Q: How does a nanobody grip a site that mixes greasy side chains with acidic ones, spread over helices and loops?

A: It has to cover the nonpolar patches without burying charged groups that lack a partner. The target here is a head-tail connector protein from Hymenobacter, possibly just one domain of it. Every structure and every shift in binding discussed here is a computed prediction, unchecked by experiment.

Q: These are the sequences, with the nanobody numbered straight along its chain rather than by an antibody scheme.

Target: MPLPITLADAKAQCRIPDRDTAEDALLQSYLVVAGAVFEKLSKRSFDATGDEALTAGELAIAGQWLLLMVAHLYDTRQPVITDVRAVSVEVPKTLDFLMDLIRVPSL

Starting nanobody: QVQLVESGGGLVRTGGSLRLSCAASGSSFIVYYMKWYRQAPGLQREWIATIRFDGETKYASSVEGRFTGSRENEETVYLYLNNLEPEDTAVYYCEVGYFGSPPSYWGQGTQVTVSS

Predicted structure:
Amino acid sequence: MPLPITLADAKAQCRIPDRDTAEDALLQSYLVVAGAVFEKLSKRSFDATGDEALTAGELAIAGQWLLLMVAHLYDTRQPVITDVRAVSVEVPKTLDFLMDLIRVPSL
Amino acid sequence: QVQLVESGGGLVRTGGSLRLSCAASGSSFIVYYMKWYRQAPGLQREWIATIRFDGETKYASSVEGRFTGSRENEETVYLYLNNLEPEDTAVYYCEVGYFGSPPSYWGQGTQVTVSS
Repeated sequence: MPLPITLADAKAQCRIPDRDTAEDALLQSYLVVAGAVFEKLSKRSFDATGDEALTAGELAIAGQWLLLMVAHLYDTRQPVITDVRAVSVEVPKTLDFLMDLIRVPSL
Repeated sequence: QVQLVESGGGLVRTGGSLRLSCAASGSSFIVYYMKWYRQAPGLQREWIATIRFDGETKYASSVEGRFTGSRENEETVYLYLNNLEPEDTAVYYCEVGYFGSPPSYWGQGTQVTVSS
């Protein structure tokens, strides 16, 4: 699985029932944005292998970061983003503590 | 359901070239990666290339400089095999992974045979 959370997890975070699919496409776009922003900020990727792979503990932290980021995007009703290469969204400062546990250290 | 089809395999001579393609269909989720693997008889499956959603590509050292991956569109990728050697003989597989979906999916493979 490329992300440690699913669409169902994101819907649960946003208090959307599983049967309510009206915003599934919107939430999928938020997952893409959150995943891309995570990789840019952390210098880590979810499909890395070997020594560069996220550990199980790091995946749990990243999953929490992703859930909170998707909820933020949902709460602020960000528009659908179709070009993940040009993603520029503000990340709440309250998420920095989770990011700091995962980010590749500067030397 | 998700279908993933590899094609373009065949028989070529040493030094020859082939283009493999991999096409995914049947998912409403957005593709995160498409990866190429190969498996020669009696050997373990070997990762050879990754084409990421952001356009980044990575290669195994055994094929870097000879093989090039590219994305035609979100659900279709190519693998260009150049300067083929007999050691490249294998079944070539594609794997697709999606954002927010638990499983990845595999094709049935396409045979590449390189003769001396």

Each mutant is compared with the parent, the best design so far. What does Y33D do in the nanobody's CDR1?

A: Y33 rests against the target's P2 and D47. With aspartate, the modelled interface deteriorates sharply. No reliable binding pose emerges, probably because the substitution removes a broad ring and puts a negative charge near the target's D47.

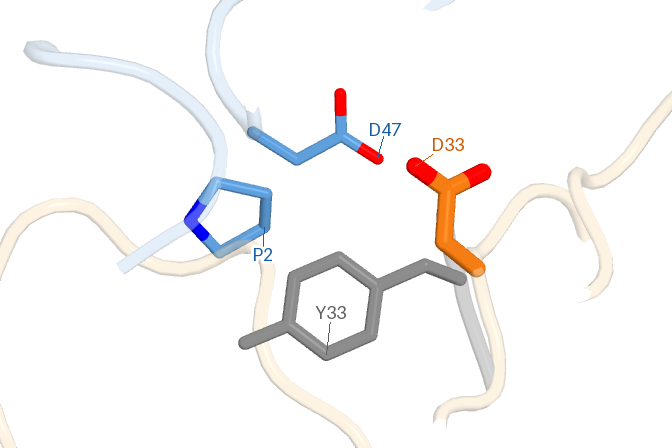
Y33D laid onto the parent's pose near the target's P2 and D47, with the old side chain gray, the new one orange and target residues blue. In every panel, a dashed line is a polar contact in that particular model; the text counts only contacts that most of the models share.

Q: What about P103E in CDR3?

A: P103 has no consistent contact with the target. The modelled interface improves, and this mutant becomes the parent. The glutamate makes no lasting contact either, so contacts don't explain the gain. Replacing a rigid proline may let the loop settle differently.

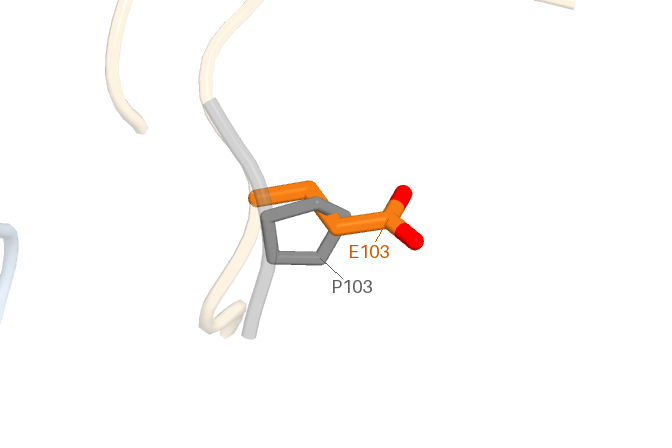
P103E, with no target residue near enough to draw.

Q: And S28R in CDR1?

A: The serine only grazes the target's Q28. The modelled interface holds level, so the parent stays. Arginine forms a salt bridge with the target's D24, and the nanobody's K35 gains a hydrogen bond to the backbone of the target's D47. An exposed ion pair may barely repay the cost of displacing water and restraining a long side chain.

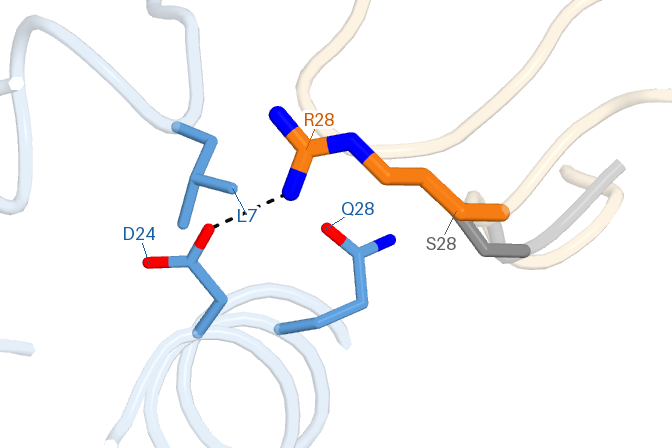
S28R with the target's L7, D24 and Q28.

Q: How does F53L fare in CDR2?

A: F53 lies against the target's A36 and V84. The substitution brings a large deterioration in the modelled interface. Leucine keeps V84 but loses A36, and a new hydrogen bond from the backbone of the nanobody's F99 to the target's Q28 doesn't compensate. The ring seems to span a gap that leucine cannot.

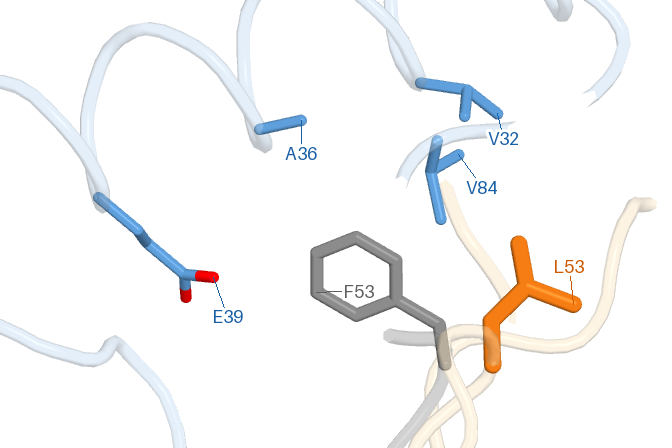
F53L with the target's V32, A36, E39 and V84.

Q: What happens with the charge reversal K58E, also in CDR2?

A: K58 brushes the target's S45 and E52. The modelled interface is essentially unchanged, and lysine stays. The glutamate sits near the like charge of the target's E52, but water may screen the repulsion at this edge of the site.

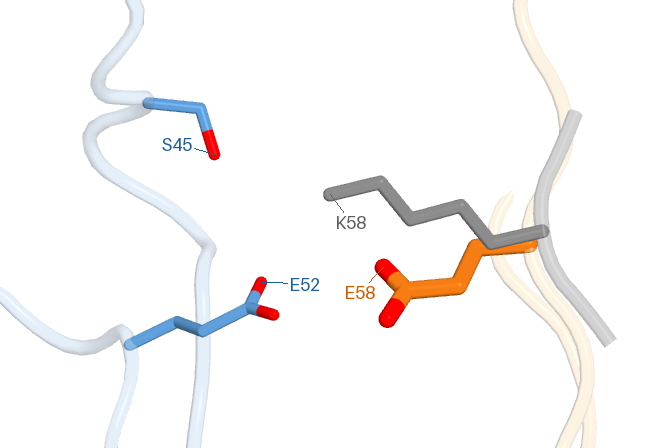
K58E with the target's S45 and E52.

Q: What does Y33D do now that the parent carries P103E?

A: In this parent, Y33 leans on the target's D47. Once again the modelled interface deteriorates severely. No dependable pose is found, and the likely reason is the same: an acid replaces a ring beside another acid.

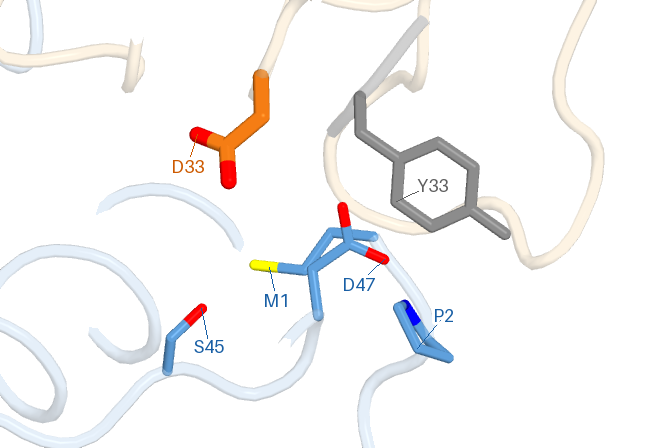
Y33D with the target's M1, P2, S45 and D47.

Q: And S28T?

A: The serine, as before, scarcely reaches the target's Q28. The modelled interface neither improves nor deteriorates, so serine remains. Threonine touches Q28 just as lightly. The nanobody's K35 gains a hydrogen bond to the backbone of the target's D47, while its Y32 stops packing against that residue. Position 28 appears too peripheral to matter much.

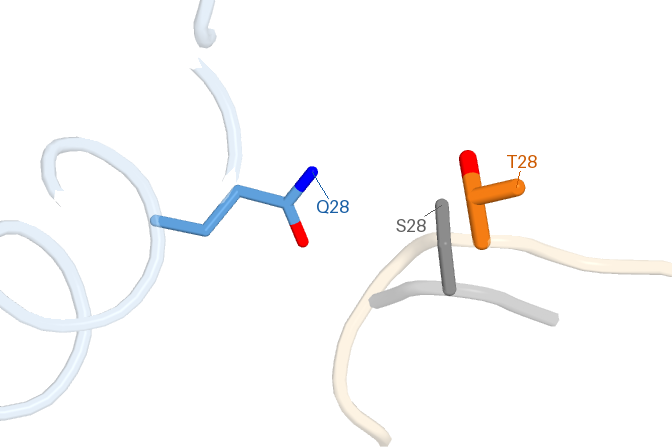
S28T with the target's Q28.

Q: What does R52H do in CDR2?

A: R52 forms salt bridges with the target's E39 and D47. Histidine improves the modelled interface, giving a new parent, R52H/P103E. It hydrogen bonds to both acids. The nanobody's K35 now packs against D47 and hydrogen bonds to its backbone, and the framework residue W47 meets the target's T49. A compact ring may satisfy the acids while letting its neighbors come closer.

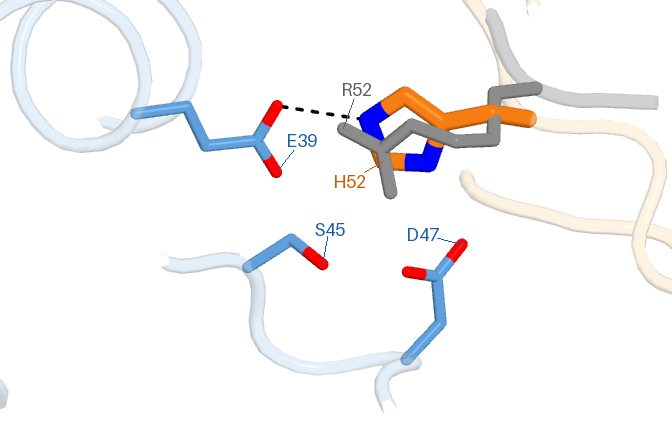
R52H with the target's E39, S45 and D47.

Q: How about F29N in CDR1?

A: F29 contacts the target's L7 and Q28. There is no real change in the modelled interface, and the parent stands. Asparagine gives up L7 but packs against Q28 and hydrogen bonds to it, and the nanobody's I30 also reaches Q28. Elsewhere, the nanobody's Y32 loses its packing on the target's D47, and its D54 nears the like-charged E39. The gains and losses plausibly cancel.

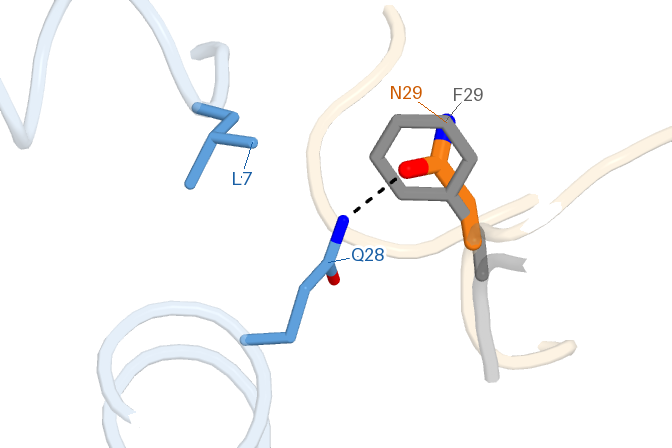
F29N with the target's L7 and Q28.

Q: What comes of P102L in CDR3?

A: P102 touches only the target's T6. The modelled interface improves, and R52H/P102L/P103E becomes the parent. Leucine lies along the target's P4, I5 and T6, and the nanobody's Y33 picks up the target's M1. The longer, branched side chain probably covers more of this largely nonpolar N-terminal stretch.

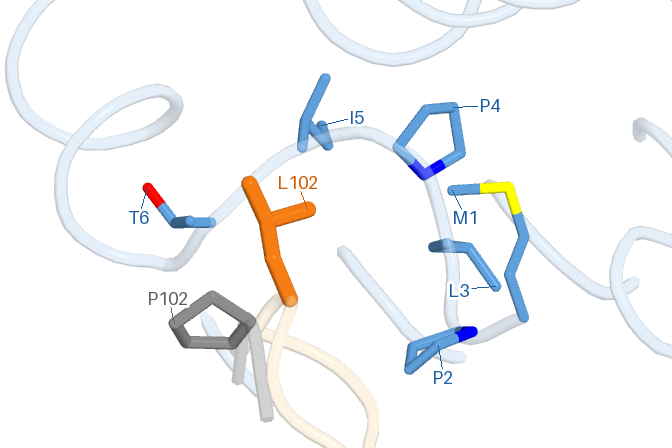
P102L with the target's M1, P2, L3, P4, I5 and T6.

Q: And D54I in CDR2?

A: D54 sits against the target's R85. Here the modelled interface deteriorates markedly. Isoleucine contacts the target's G35, A36, E39 and V84 instead. The nanobody's Y32 gains packing on E39 but loses its hold on the target's D47 and the backbone of F46, and W47 parts from the target's T49. The new nonpolar contacts seem to come at the cost of the fit nearby, and R85 loses an acidic neighbor.

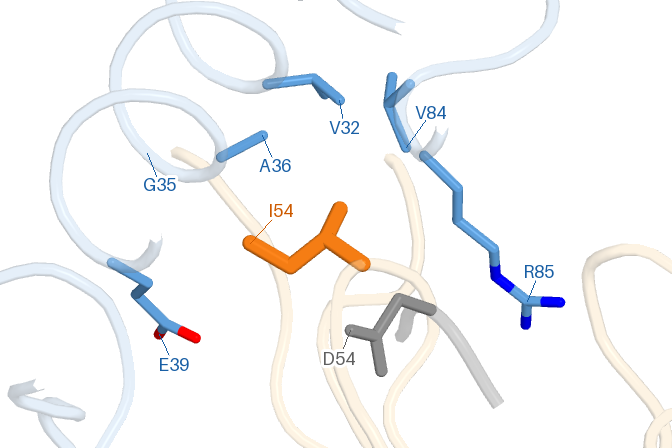
D54I with the target's V32, G35, A36, E39, V84 and R85.

Q: What does L102F do?

A: L102 covers the target's P4, I5 and T6. A steep deterioration of the modelled interface follows. Phenylalanine merely skims the target's M1. Although the nanobody's Y32 gains packing on the target's E39, its W47 and T50 lose the target's T49 and D47, respectively. The rigid ring probably cannot fit where leucine does.

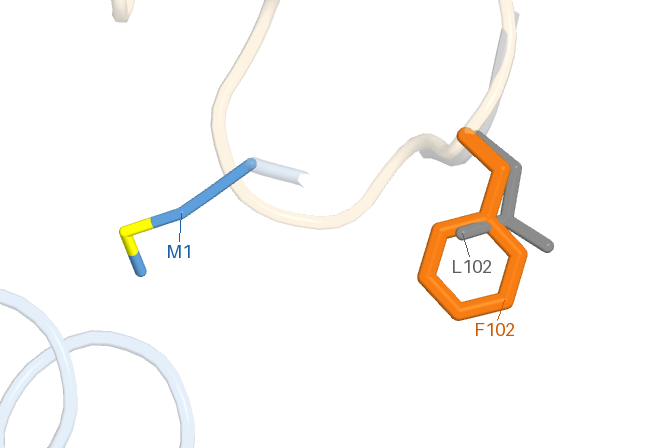
L102F with the target's M1, the old nanobody laid onto the new pose.

Q: What about F29L?

A: In the current parent, F29 rests on the target's L7. The modelled interface comes out about the same, so phenylalanine stays. Leucine contacts the target's Q28 instead. Together with the asparagine result, this suggests that the L7 contact is replaceable at this position.

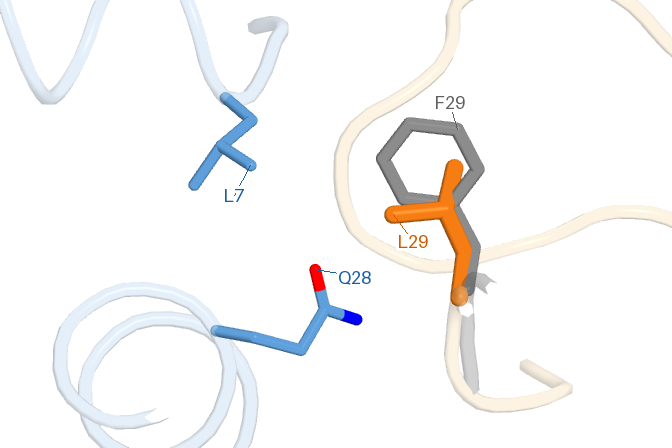
F29L with the target's L7 and Q28.

Q: How does F99M fare in CDR3?

A: F99 nestles against the target's L3 and V32. With methionine the modelled interface deteriorates. Both contacts survive, and the nanobody's Y32 adds packing on the target's E39, so the contacts alone don't account for it. A flexible chain may fill the space less well than a flat ring.

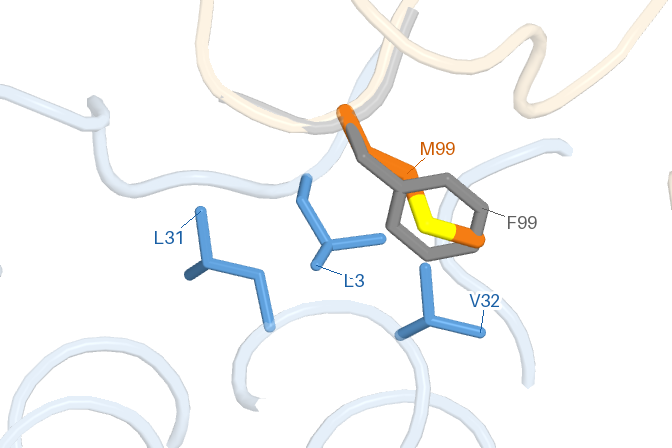
F99M with the target's L3, L31 and V32.

Q: And its neighbor, with Y98E?

A: Y98 makes only glancing contact with the target's P2. The modelled interface deteriorates greatly. The mutant has no convincing pose, which so light a contact doesn't explain. The tyrosine may support the shape of CDR3, or a further negative charge may be unwelcome near this acidic site.

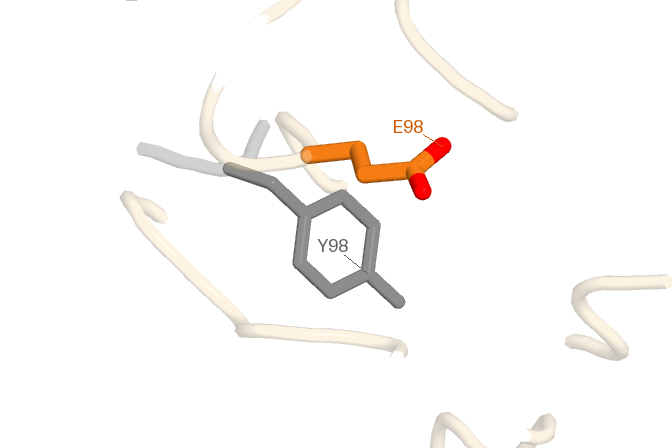
Y98E laid onto the parent's pose, with no target residue near enough to draw.

Q: What happens with L102W?

A: This again replaces the leucine lying along the target's P4, I5 and T6. The modelled interface suffers a large deterioration, and no pose is predicted with confidence. Both aromatic substitutions here point to limited room, with leucine offering more reach than proline and less bulk than a ring.

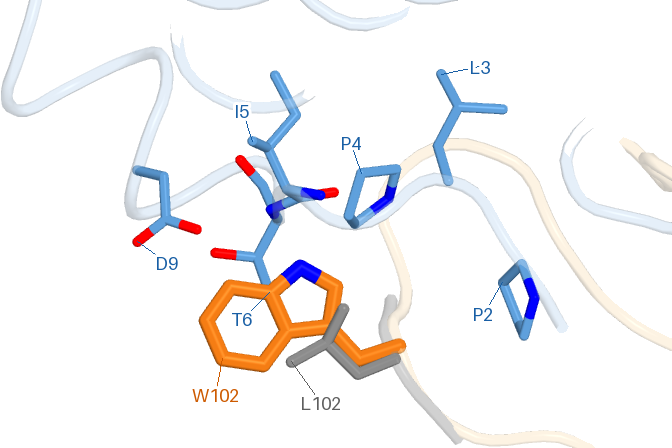
L102W laid onto the parent's pose, with the target's P2, L3, P4, I5, T6 and D9.

Q: What about D54F?

A: The aspartate is the one next to the target's R85. Phenylalanine makes the modelled interface deteriorate drastically, leaving no trustworthy pose. As with isoleucine, a bulky nonpolar group seems a poor substitute for a small acid beside an arginine, though these mutants don't separate size from charge.

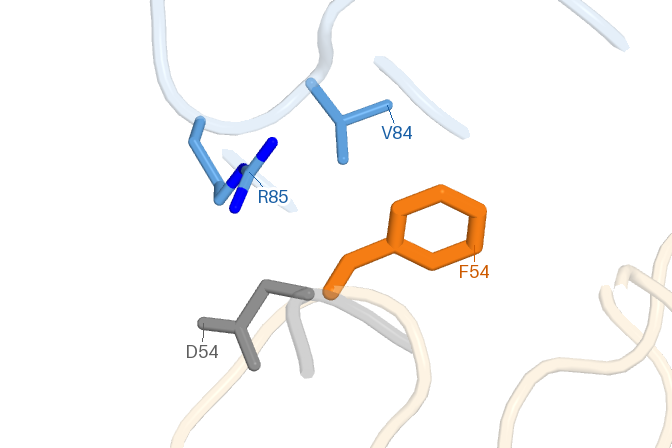
D54F laid onto the parent's pose, with the target's V84 and R85.

Q: And F99V?

A: The ring being replaced bridges the target's L3 and V32. The modelled interface deteriorates heavily. Valine keeps V32 but trades L3 for L31. The nanobody's I30 and Y33 gain backbone-mediated hydrogen bonds with the target's Q28 and M1, respectively, while its Y32 loses the target's F46 and its packing on D47. Valine is probably too short, whereas methionine at least retains the reach.

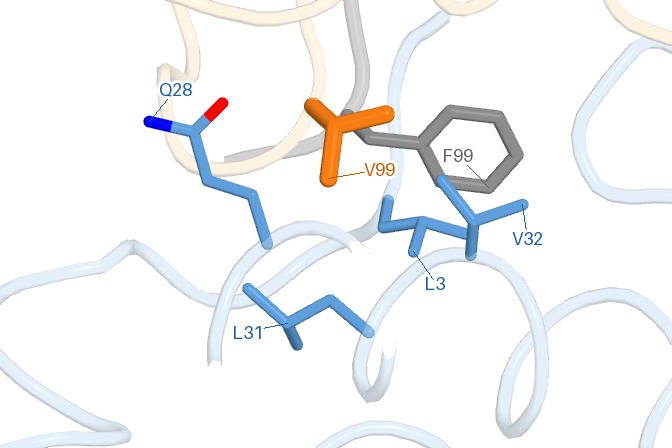
F99V with the target's L3, Q28, L31 and V32.

Q: What does T50H do in CDR2?

A: T50 packs against the target's D47. The modelled interface deteriorates, and threonine stays. Histidine hydrogen bonds to D47, and the nanobody's Y32 and H52 pack against the target's E39. However, its Y33 loses the target's M1 and P2, its W47 loses T49, and its D54 approaches the like charge of E39. The larger side chain likely disturbs more than its hydrogen bond repays.

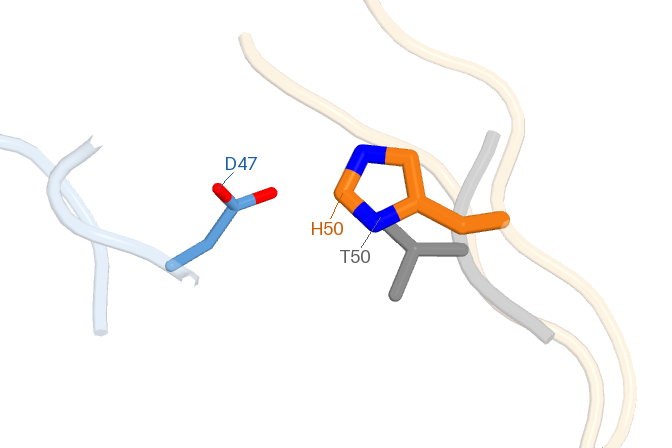
T50H with the target's D47.

Q: Which design is best overall?

A: R52H/P102L/P103E. Its modelled interface is greatly improved over the start and is predicted with confidence.

Final nanobody: QVQLVESGGGLVRTGGSLRLSCAASGSSFIVYYMKWYRQAPGLQREWIATIHFDGETKYASSVEGRFTGSRENEETVYLYLNNLEPEDTAVYYCEVGYFGSLESYWGQGTQVTVSS

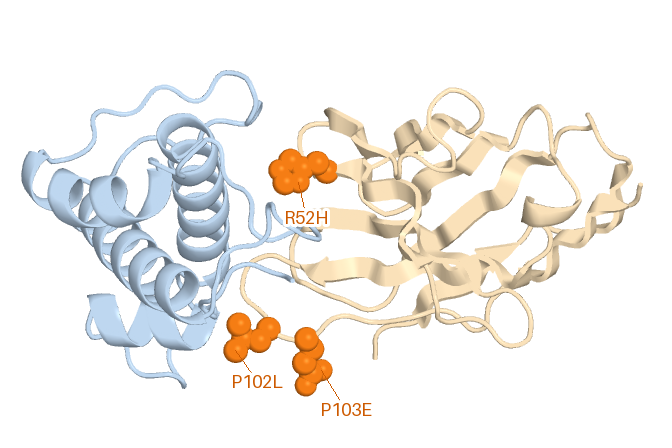
The final complex, with the target pale blue, the nanobody pale orange and the side chains that differ from the start as orange spheres.

Q: So what does this target want from a binder?

A: The predictions favor nonpolar side chains of the right shape: phenylalanine at nanobody position 99 against the target's L3 and V32, phenylalanine at 53 across A36 and V84, and leucine at 102 along P4, I5 and T6. The nanobody's G100 also makes a backbone hydrogen bond with the target's L7, though no mutant probes it.

At the target's E39 and D47, they favor histidine over arginine at nanobody position 52, alongside Y33, a small T50 and the unvaried Y32 and K35. They also favor keeping the nanobody's D54 beside the target's R85, and Y98 and E103 in CDR3 for reasons the contacts leave unclear. Nanobody positions 28, 29 and 58 tolerate the substitutions tried, even though K58 forms a salt bridge with the target's E52 in the final model.

The predictions disfavor acids at nanobody positions 33 and 98, aromatic rings at 102, bulky nonpolar groups at 54, histidine at 50, and aliphatic replacements for the rings at 53 and 99. An added contact is no assurance of a better modelled interface, especially when neighboring residues lose theirs.